# Antibody Fv variants against glutaredoxin

The target was glutaredoxin: MPKIEIYTTRICPYCLRAKALLSDKGVGFKEIDVNAGPDLRQEMMKRANGGYTVPQIFINEEHIGGCDDLYALERAGQLDGKLAV

The starting Fv, with heavy (HC) and light (LC) chains each numbered sequentially: VH: EVQLVQSGAEVKKPGASVKVSCKASGYTFTSYLIHWVRQAPGQGLEWIGGILVAYGVAKYRQKFQGRVTMTADTSTSTVYMELSSLRSEDTAVYYCARAPYDEDDYSTDNAFDVWGQGTLVTVSS VL: DVQVTQSPSSLSASVGDRVTITCRSSQSQLDELFSYFFSWYLHKPGKAPQLLIYEASTRASGVPDRFSGSGSGTDFTLTISSLQPEDFATYYCMQRGDDYFTFGQGTKVEIK

Structure prediction before any mutation:
Amino acid sequence: MPKIEIYTTRICPYCLRAKALLSDKGVGFKEIDVNAGPDLRQEMMKRANGGYTVPQIFINEEHIGGCDDLYALERAGQLDGKLAV
Amino acid sequence: EVQLVQSGAEVKKPGASVKVSCKASGYTFTSYLIHWVRQAPGQGLEWIGGILVAYGVAKYRQKFQGRVTMTADTSTSTVYMELSSLRSEDTAVYYCARAPYDEDDYSTDNAFDVWGQGTLVTVSS
Amino acid sequence: DVQVTQSPSSLSASVGDRVTITCRSSQSQLDELFSYFFSWYLHKPGKAPQLLIYEASTRASGVPDRFSGSGSGTDFTLTISSLQPEDFATYYCMQRGDDYFTFGQGTKVEIK
Repeated sequence: MPKIEIYTTRICPYCLRAKALLSDKGVGFKEIDVNAGPDLRQEMMKRANGGYTVPQIFINEEHIGGCDDLYALERAGQLDGKLAV
Repeated sequence: EVQLVQSGAEVKKPGASVKVSCKASGYTFTSYLIHWVRQAPGQGLEWIGGILVAYGVAKYRQKFQGRVTMTADTSTSTVYMELSSLRSEDTAVYYCARAPYDEDDYSTDNAFDVWGQGTLVTVSS
Repeated sequence: DVQVTQSPSSLSASVGDRVTITCRSSQSQLDELFSYFFSWYLHKPGKAPQLLIYEASTRASGVPDRFSGSGSGTDFTLTISSLQPEDFATYYCMQRGDDYFTFGQGTKVEIK
């Protein structure tokens, strides 16, 4: 199973959209609410090389980007390869 | 009173660069994002990019990636947008606008509530 | 990127008319929370744009109650219940995408 991490907030329509695609692929993911701790949004921005919006998605430690980046991989037929361990 | 005041009009030749300033007052500068939007003659509004001023991190629309740079100076409460390799189609009025940035669980950065007066940039040979 | 199609591109109406402007998102409807990312602006020549409606239906401070917004998912509407002479302007919807913003093409409202 791939290691998938997704940074989110509670009210986040693009987070829901990204999670829906991952669920359709049958993979699990760790959800990190950026408001669940005092430094989590800064941690996200550091890992995402300055990306400040949610979601931010990591597959096997590789930064994928946000919801649109995840869907772009799917449209290009590349997401299944990223999800392979 | 919350205000965004922009630098004056610019006339440039193709291939040059322009740097437009946007000075904020009347609110806590680091609690908001600043976005840039332009309108070319006869055209609609077009988002260029935005900057989270507290961290100095910016995101740009893909078509401008590589030509635009946004920076913030918290000591003067001023954001700058620099657009390089100017073309005639870059002739437009450029606006800065602020959006809320709330670290709570609610969606933020969703509407532009205060706008600068606009800066006309004319690119002509 | 998400595209937003605004209609009509222009209209002409009399004072007192009810005016309706629509925007449709190219993004498939997945969740009602996307209404958080829709807003409406008024723009007059020589002036900065002015926020009218945010989160699809919430009037900005100072906006008259003749302006109302509605919609969810992919279809959003701005209604002016009784058009006033000061309402001639171009109106834009805006949708936030993932980490960008897209404006509709605009609707020019002319008053006779």

All structures here were computed rather than measured, so every effect on binding is a prediction.

## Step 1: LC Asp31 to Met

Methionine in place of LC Asp31 probably made no difference to predicted binding. This CDR-L1 aspartate only grazed target Leu16, and methionine found no lasting partner. LC Leu33 also lost its packing against target Ile11, at no evident cost. The starting design remained the reference, the best so far and the basis for the next step.

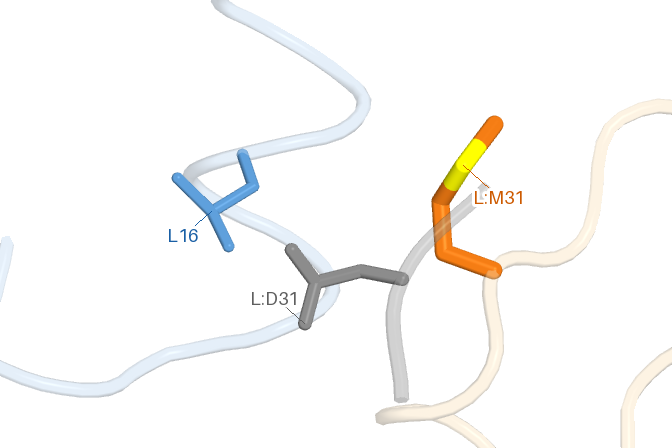
Methionine (orange) in place of LC Asp31 (gray), with target Leu16 (blue). Here and below, any dashes link polar atoms that lie close in one sampled model; the description keeps to bonds found in a majority of the models.

## Step 2: LC Phe37 to Trp

The variant with tryptophan in place of LC Phe37 was predicted to bind far more weakly than the reference. In CDR-L1, the phenylalanine lay against Pro13 and Tyr14 on a target helix; with tryptophan, the complex could not be modelled reliably. The larger indole may not have fitted that space, and phenylalanine stayed.

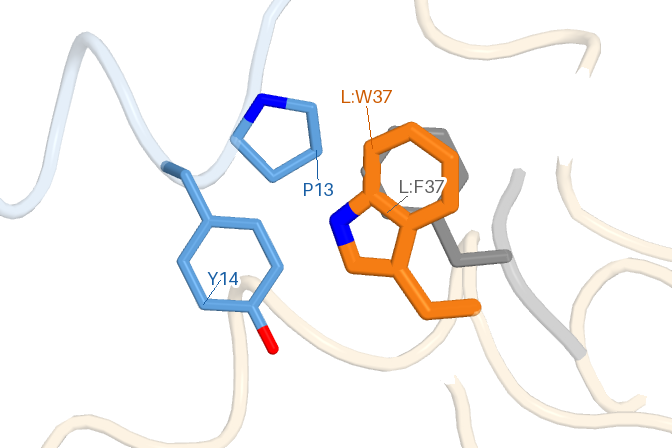
Tryptophan in place of LC Phe37, with target Pro13 and Tyr14.

## Step 3: HC Tyr55 to Leu, HC Tyr101 to Phe, LC Leu33 to Val

Leucine in place of HC Tyr55, phenylalanine in place of HC Tyr101 and valine in place of LC Leu33 amounted to a predicted setback and were dropped. HC Tyr55 had rested on target Gln42 and Met45, HC Tyr101 had hydrogen-bonded to target Arg41, and LC Leu33 had covered target Ile11 and Pro13. No dependable pose emerged. Reduced packing or the missing hydroxyl at HC 101 could each have contributed.

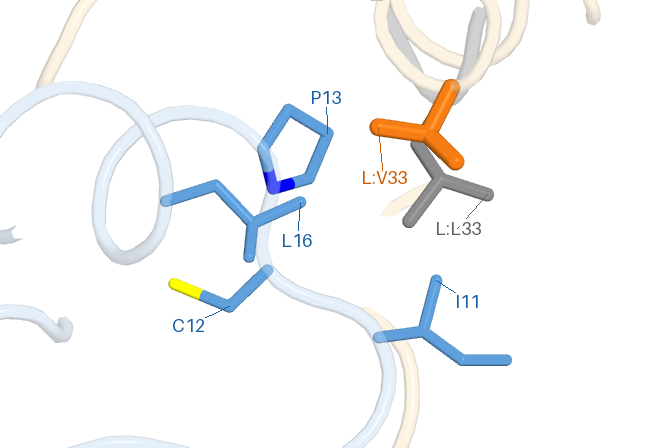
Valine in place of LC Leu33, with target Ile11, Cys12, Pro13 and Leu16.

## Step 4: HC Tyr55 to Leu, HC Asp105 to Ile, LC Ser28 to Tyr

Leucine in place of HC Tyr55, isoleucine in place of HC Asp105 and tyrosine in place of LC Ser28 made the modelled Fv hold on far less tightly. Besides removing the CDR-H2 ring again, this took away a CDR-H3 aspartate that lay against target Arg10 and hydrogen-bonded to Asn35. LC Ser28 had only brushed target Arg17. The variant's placement was uncertain, no single cause could be isolated, and the reference stood.

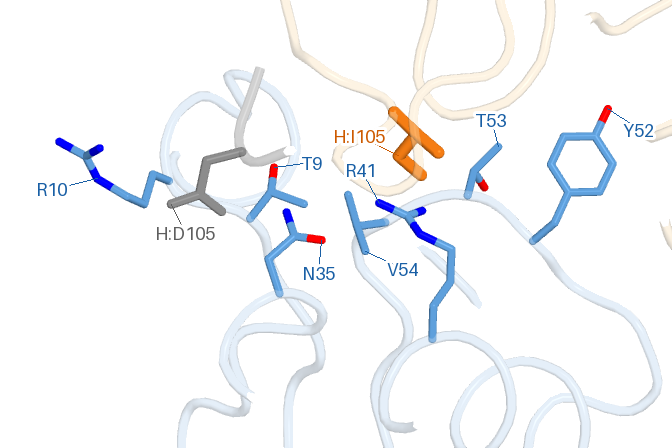
Isoleucine in place of HC Asp105, overlaid on the reference pose near target Arg10, Asn35 and Arg41.

## Step 5: HC Gly50 to Gln, LC Phe34 to Leu, LC Arg96 to Leu

Glutamine in place of HC Gly50, with leucines in place of LC Phe34 and LC Arg96, was predicted to impair binding. The glycine had scarcely reached target Tyr52, whereas the phenylalanine spanned target Pro13, Tyr14 and Arg17, and the arginine made a backbone hydrogen bond to Tyr14. Losing the broad aromatic face may have mattered, but there was no trustworthy pose to examine. None was kept.

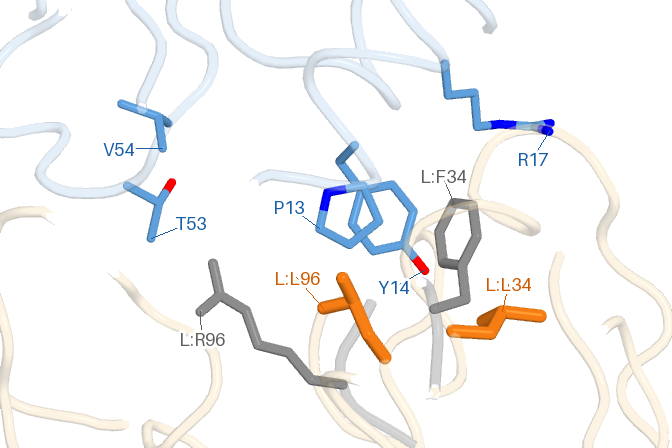
Leucines in place of LC Arg96 and Phe34, overlaid on the reference pose near target Pro13, Tyr14 and Arg17.

## Step 6: LC Arg96 to Tyr

Built from the same reference, the variant with tyrosine in place of LC Arg96 was computed to be much the weaker binder and was discarded. It had no well-defined pose. The CDR-L3 arginine's backbone hydrogen bond to target Tyr14 did not explain this, since tyrosine offers the same backbone. Perhaps the side chain helped shape the loop.

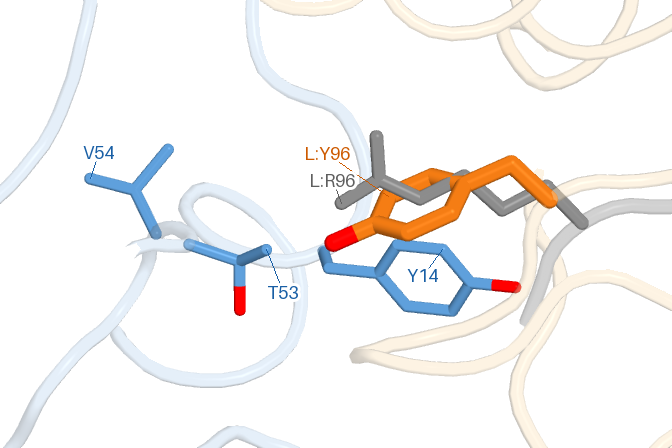
Tyrosine in place of LC Arg96, with target Tyr14, Thr53 and Val54.

## Step 7: HC Lys59 to Leu

Leucine in place of HC Lys59 was a predicted setback, so lysine stayed. This CDR-H2 residue had leaned on Tyr52 in a target loop, and the variant could not be placed with confidence. Lysine's long, flexible chain can lie along an aromatic ring in a way that branched leucine may not have matched.

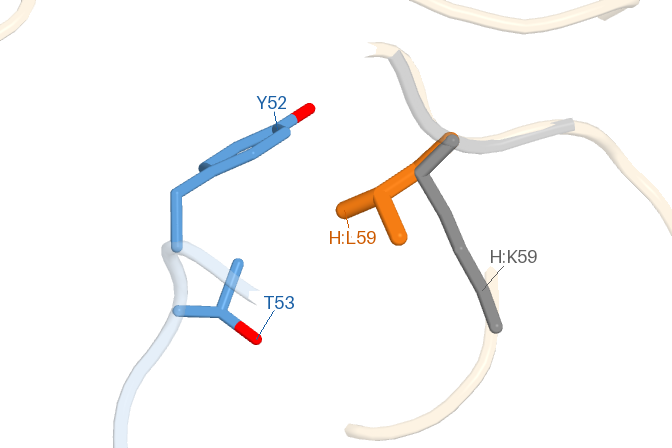
Leucine in place of HC Lys59, overlaid on the reference pose near target Tyr52 and Thr53.

## Step 8: LC Tyr100 to His

Histidine in place of LC Tyr100 made the Fv stick more tightly in the prediction, and this became the reference. The CDR-L3 tyrosine had hydrogen-bonded to target Asp68, which histidine hardly reached, while LC Asp98 gained packing against target Tyr14. The smaller ring may have let the loop settle better, outweighing the lost bond.

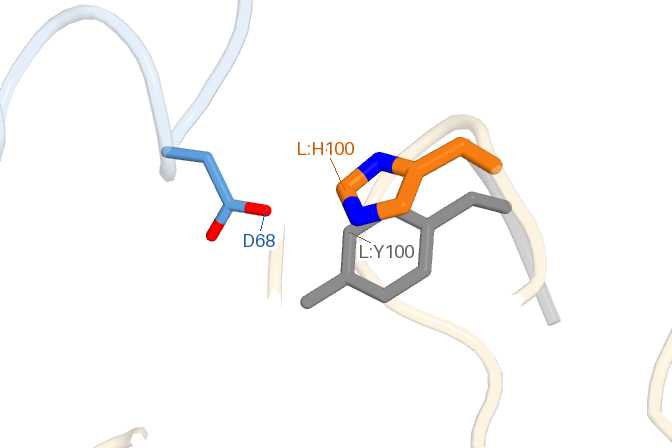
Histidine in place of LC Tyr100, with target Asp68.

## Step 9: HC Ala58 to Thr, LC Gly97 to Phe, LC Asp98 to Arg

Threonine in place of HC Ala58, phenylalanine in place of LC Gly97 and arginine in place of LC Asp98 were expected to impair binding severely. The alanine and glycine had made only glancing contacts. LC Asp98, however, had nestled against target Tyr14, Gly66, Cys67 and Asp68, hydrogen-bonding to the backbone of Cys67 and Asp68 despite the nearby like charge. Arginine would be unlikely to reproduce those bonds, though with no reliable pose the blame could not be apportioned. All were dropped.

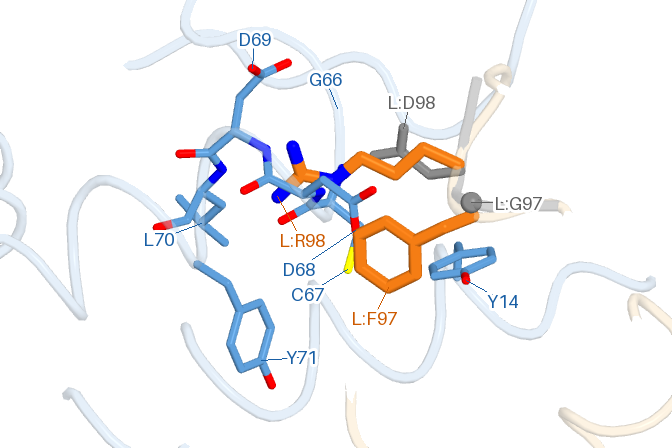
Arginine in place of LC Asp98 and phenylalanine in place of LC Gly97, overlaid on the reference pose near target Tyr14, Cys67 and Asp68.

## Step 10: LC Gly97 to Arg

With arginine in place of LC Gly97, the variant was predicted to be the weaker binder. Glycine had skimmed target Tyr14; arginine formed a salt bridge with target Asp68, and the pose shifted. HC Tyr106 and LC Leu30 gained packing against target Tyr14 and Tyr71, respectively. However, HC Val57 left target Tyr52, LC Gln27 lost its hydrogen bond to target Tyr14, and LC Ser28 lost its backbone bond to target Arg17. The rearrangement apparently cost more than the salt bridge returned, and glycine stayed.

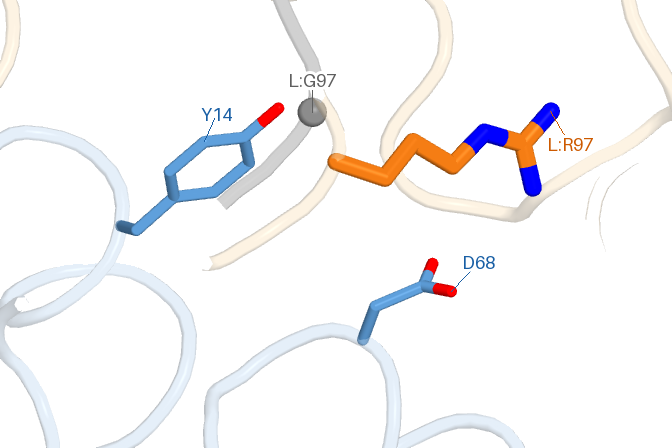
Arginine in place of LC Gly97, with target Tyr14 and Asp68.

## Step 11: LC Gly97 to Tyr

Tyrosine in place of LC Gly97 was a large computed setback and was rejected. Where glycine had sat lightly beside target Tyr14, tyrosine gave no credible arrangement. Together with the arginine and phenylalanine variants, this suggested that CDR-L3 needed glycine's small size or backbone freedom.

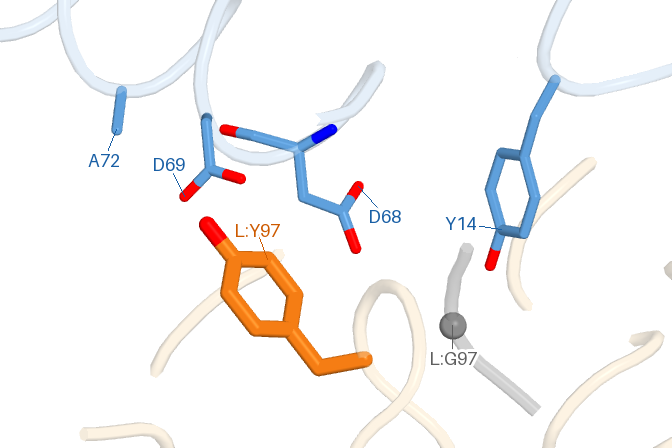
Tyrosine in place of LC Gly97, with target Tyr14, Asp68, Asp69 and Ala72.

## Step 12: HC Asp105 to Phe

Phenylalanine in place of HC Asp105 left the modelled Fv sticking about as tightly as before. In this reference the aspartate lay against target Ile11, which the ring only brushed. The added hydrophobic surface seemingly went unused, and aspartate was retained.

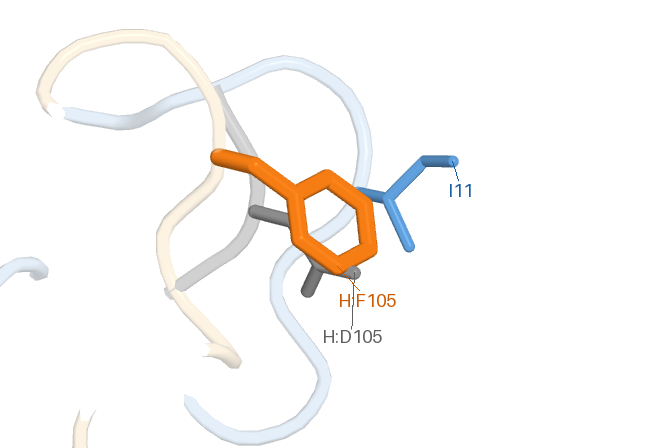
Phenylalanine in place of HC Asp105, with target Ile11.

## Step 13: HC Leu33 to Asn, HC Asp105 to Ile, HC Ser107 to Tyr

Asparagine in place of HC Leu33, isoleucine in place of HC Asp105 and tyrosine in place of HC Ser107 greatly impaired predicted binding. The CDR-H1 leucine had packed against target Tyr52 and the aspartate against target Ile11, while the serine grazed target Ile11 and Pro13. Lost hydrophobic contact and crowding in CDR-H3 were both plausible, but the pose was too uncertain to say. The reference was unchanged.

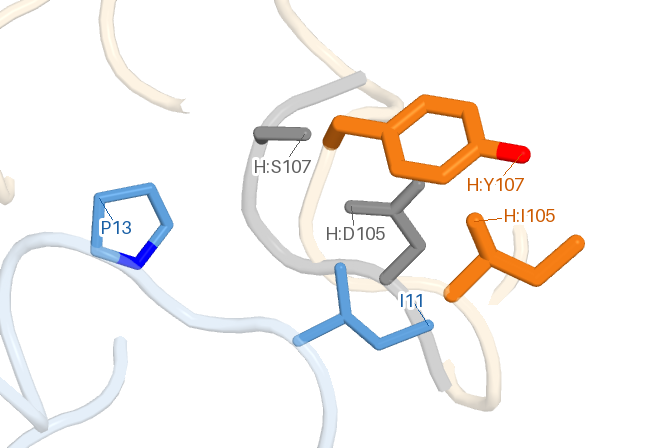
Isoleucine in place of HC Asp105 and tyrosine in place of HC Ser107, with target Ile11 and Pro13.

## Step 14: HC Tyr101 to Asp

The variant with aspartate in place of HC Tyr101 was predicted to be the stronger binder and became the reference. The CDR-H3 tyrosine by now made only marginal contact with Arg41 on a target helix, whereas aspartate formed a salt bridge with it. HC Asp105 also gained packing and a salt bridge with target Arg10, although LC Ser28 lost its backbone hydrogen bond to target Arg17. An acidic loop appeared to suit these arginines.

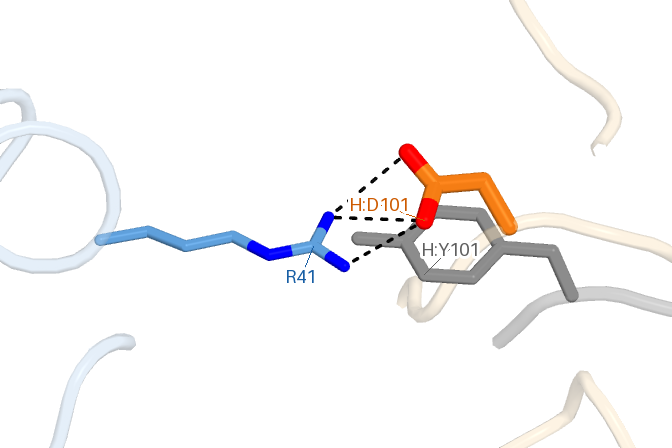
Aspartate in place of HC Tyr101, with target Arg41.

## Step 15: HC Val57 to Ala, HC Asp104 to Leu, LC Phe37 to Leu

Alanine in place of HC Val57, with leucines in place of HC Asp104 and LC Phe37, was a predicted improvement, and all entered the reference. Alanine traded valine's packing against target Tyr52 for faint contact with Met45, Gly50 and Tyr52. HC Leu104 kept the backbone hydrogen bond to target Asn35 and added packing there. LC Leu37 covered target Pro13 and Tyr14 as phenylalanine had, so a ring seemed unnecessary. HC Asp105 lost its packing against target Ile11. No substitution could be credited alone.

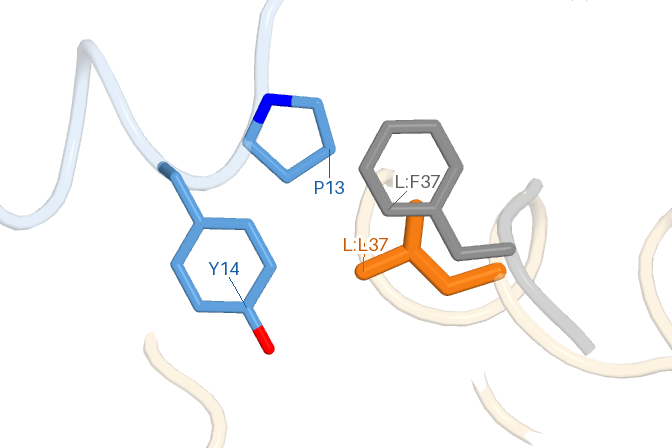
Leucine in place of LC Phe37, with target Pro13 and Tyr14.

## Step 16: HC Leu104 to His, HC Asp105 to Glu, LC Phe34 to Tyr

Histidine in place of HC Leu104, glutamate in place of HC Asp105 and tyrosine in place of LC Phe34 made the predicted grip far looser, and none was kept. Histidine preserved the backbone bond to target Asn35 but not the packing. Glutamate merely brushed that residue, giving up aspartate's salt bridge and packing with target Arg10 and its main-chain bond with Ile11. Tyrosine made no stable contact where phenylalanine had covered target Pro13, Tyr14 and Arg17.

Elsewhere, HC Leu52 left target Met45, and new contacts from HC Ala57, HC Glu103 and LC Leu33 to target Tyr52, Asn35 and Leu16, respectively, evidently did not compensate.

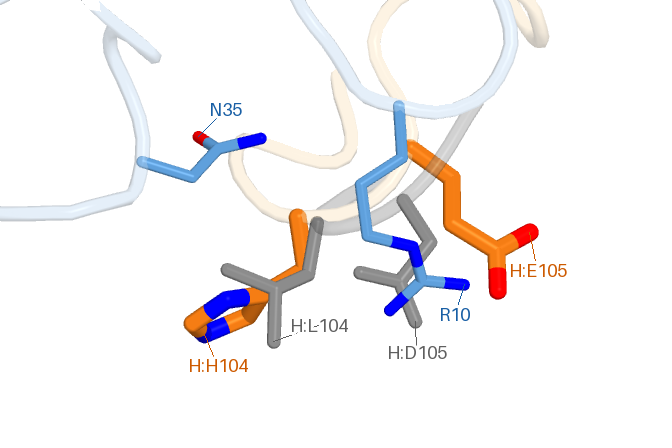
Glutamate in place of HC Asp105 and histidine in place of HC Leu104, with target Arg10 and Asn35.

## The final design and what the predictions favor

The best design came from step 15 and was predicted to bind far better than the start. It carried HC Ala57, Asp101 and Leu104 with LC Leu37 and His100.

Its sequence was: VH: EVQLVQSGAEVKKPGASVKVSCKASGYTFTSYLIHWVRQAPGQGLEWIGGILVAYGAAKYRQKFQGRVTMTADTSTSTVYMELSSLRSEDTAVYYCARAPDDELDYSTDNAFDVWGQGTLVTVSS VL: DVQVTQSPSSLSASVGDRVTITCRSSQSQLDELFSYLFSWYLHKPGKAPQLLIYEASTRASGVPDRFSGSGSGTDFTLTISSLQPEDFATYYCMQRGDDHFTFGQGTKVEIK

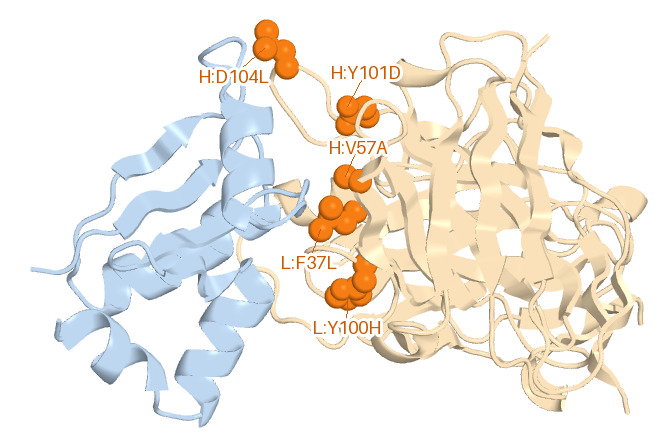
The final complex, with glutaredoxin pale blue, the Fv pale orange and side chains that differ from the start as orange spheres.

The predictions favor hydrophobic cover over target Ile11, Pro13 and Tyr14, supplied by HC Tyr106 and LC Leu33, Phe34 and Leu37, with LC Gln27, Gln95 and the Arg96 backbone hydrogen-bonding to Tyr14. They favor HC Leu33, Leu52 and the long Lys59 around target Tyr52, and HC Tyr55 against target Gln42 and Met45.

They also favor aspartate at HC 101 facing target Arg41, and at LC 98 against the backbone of target Cys67 and Asp68, with histidine rather than tyrosine at LC 100. HC Asp105 pairs with target Arg10, although phenylalanine was tolerated before that bridge formed.

They argue against tryptophan at LC 37, tyrosine at LC 96, leucine at HC 59 and bulky replacements for LC Gly97, even one that offers a new salt bridge.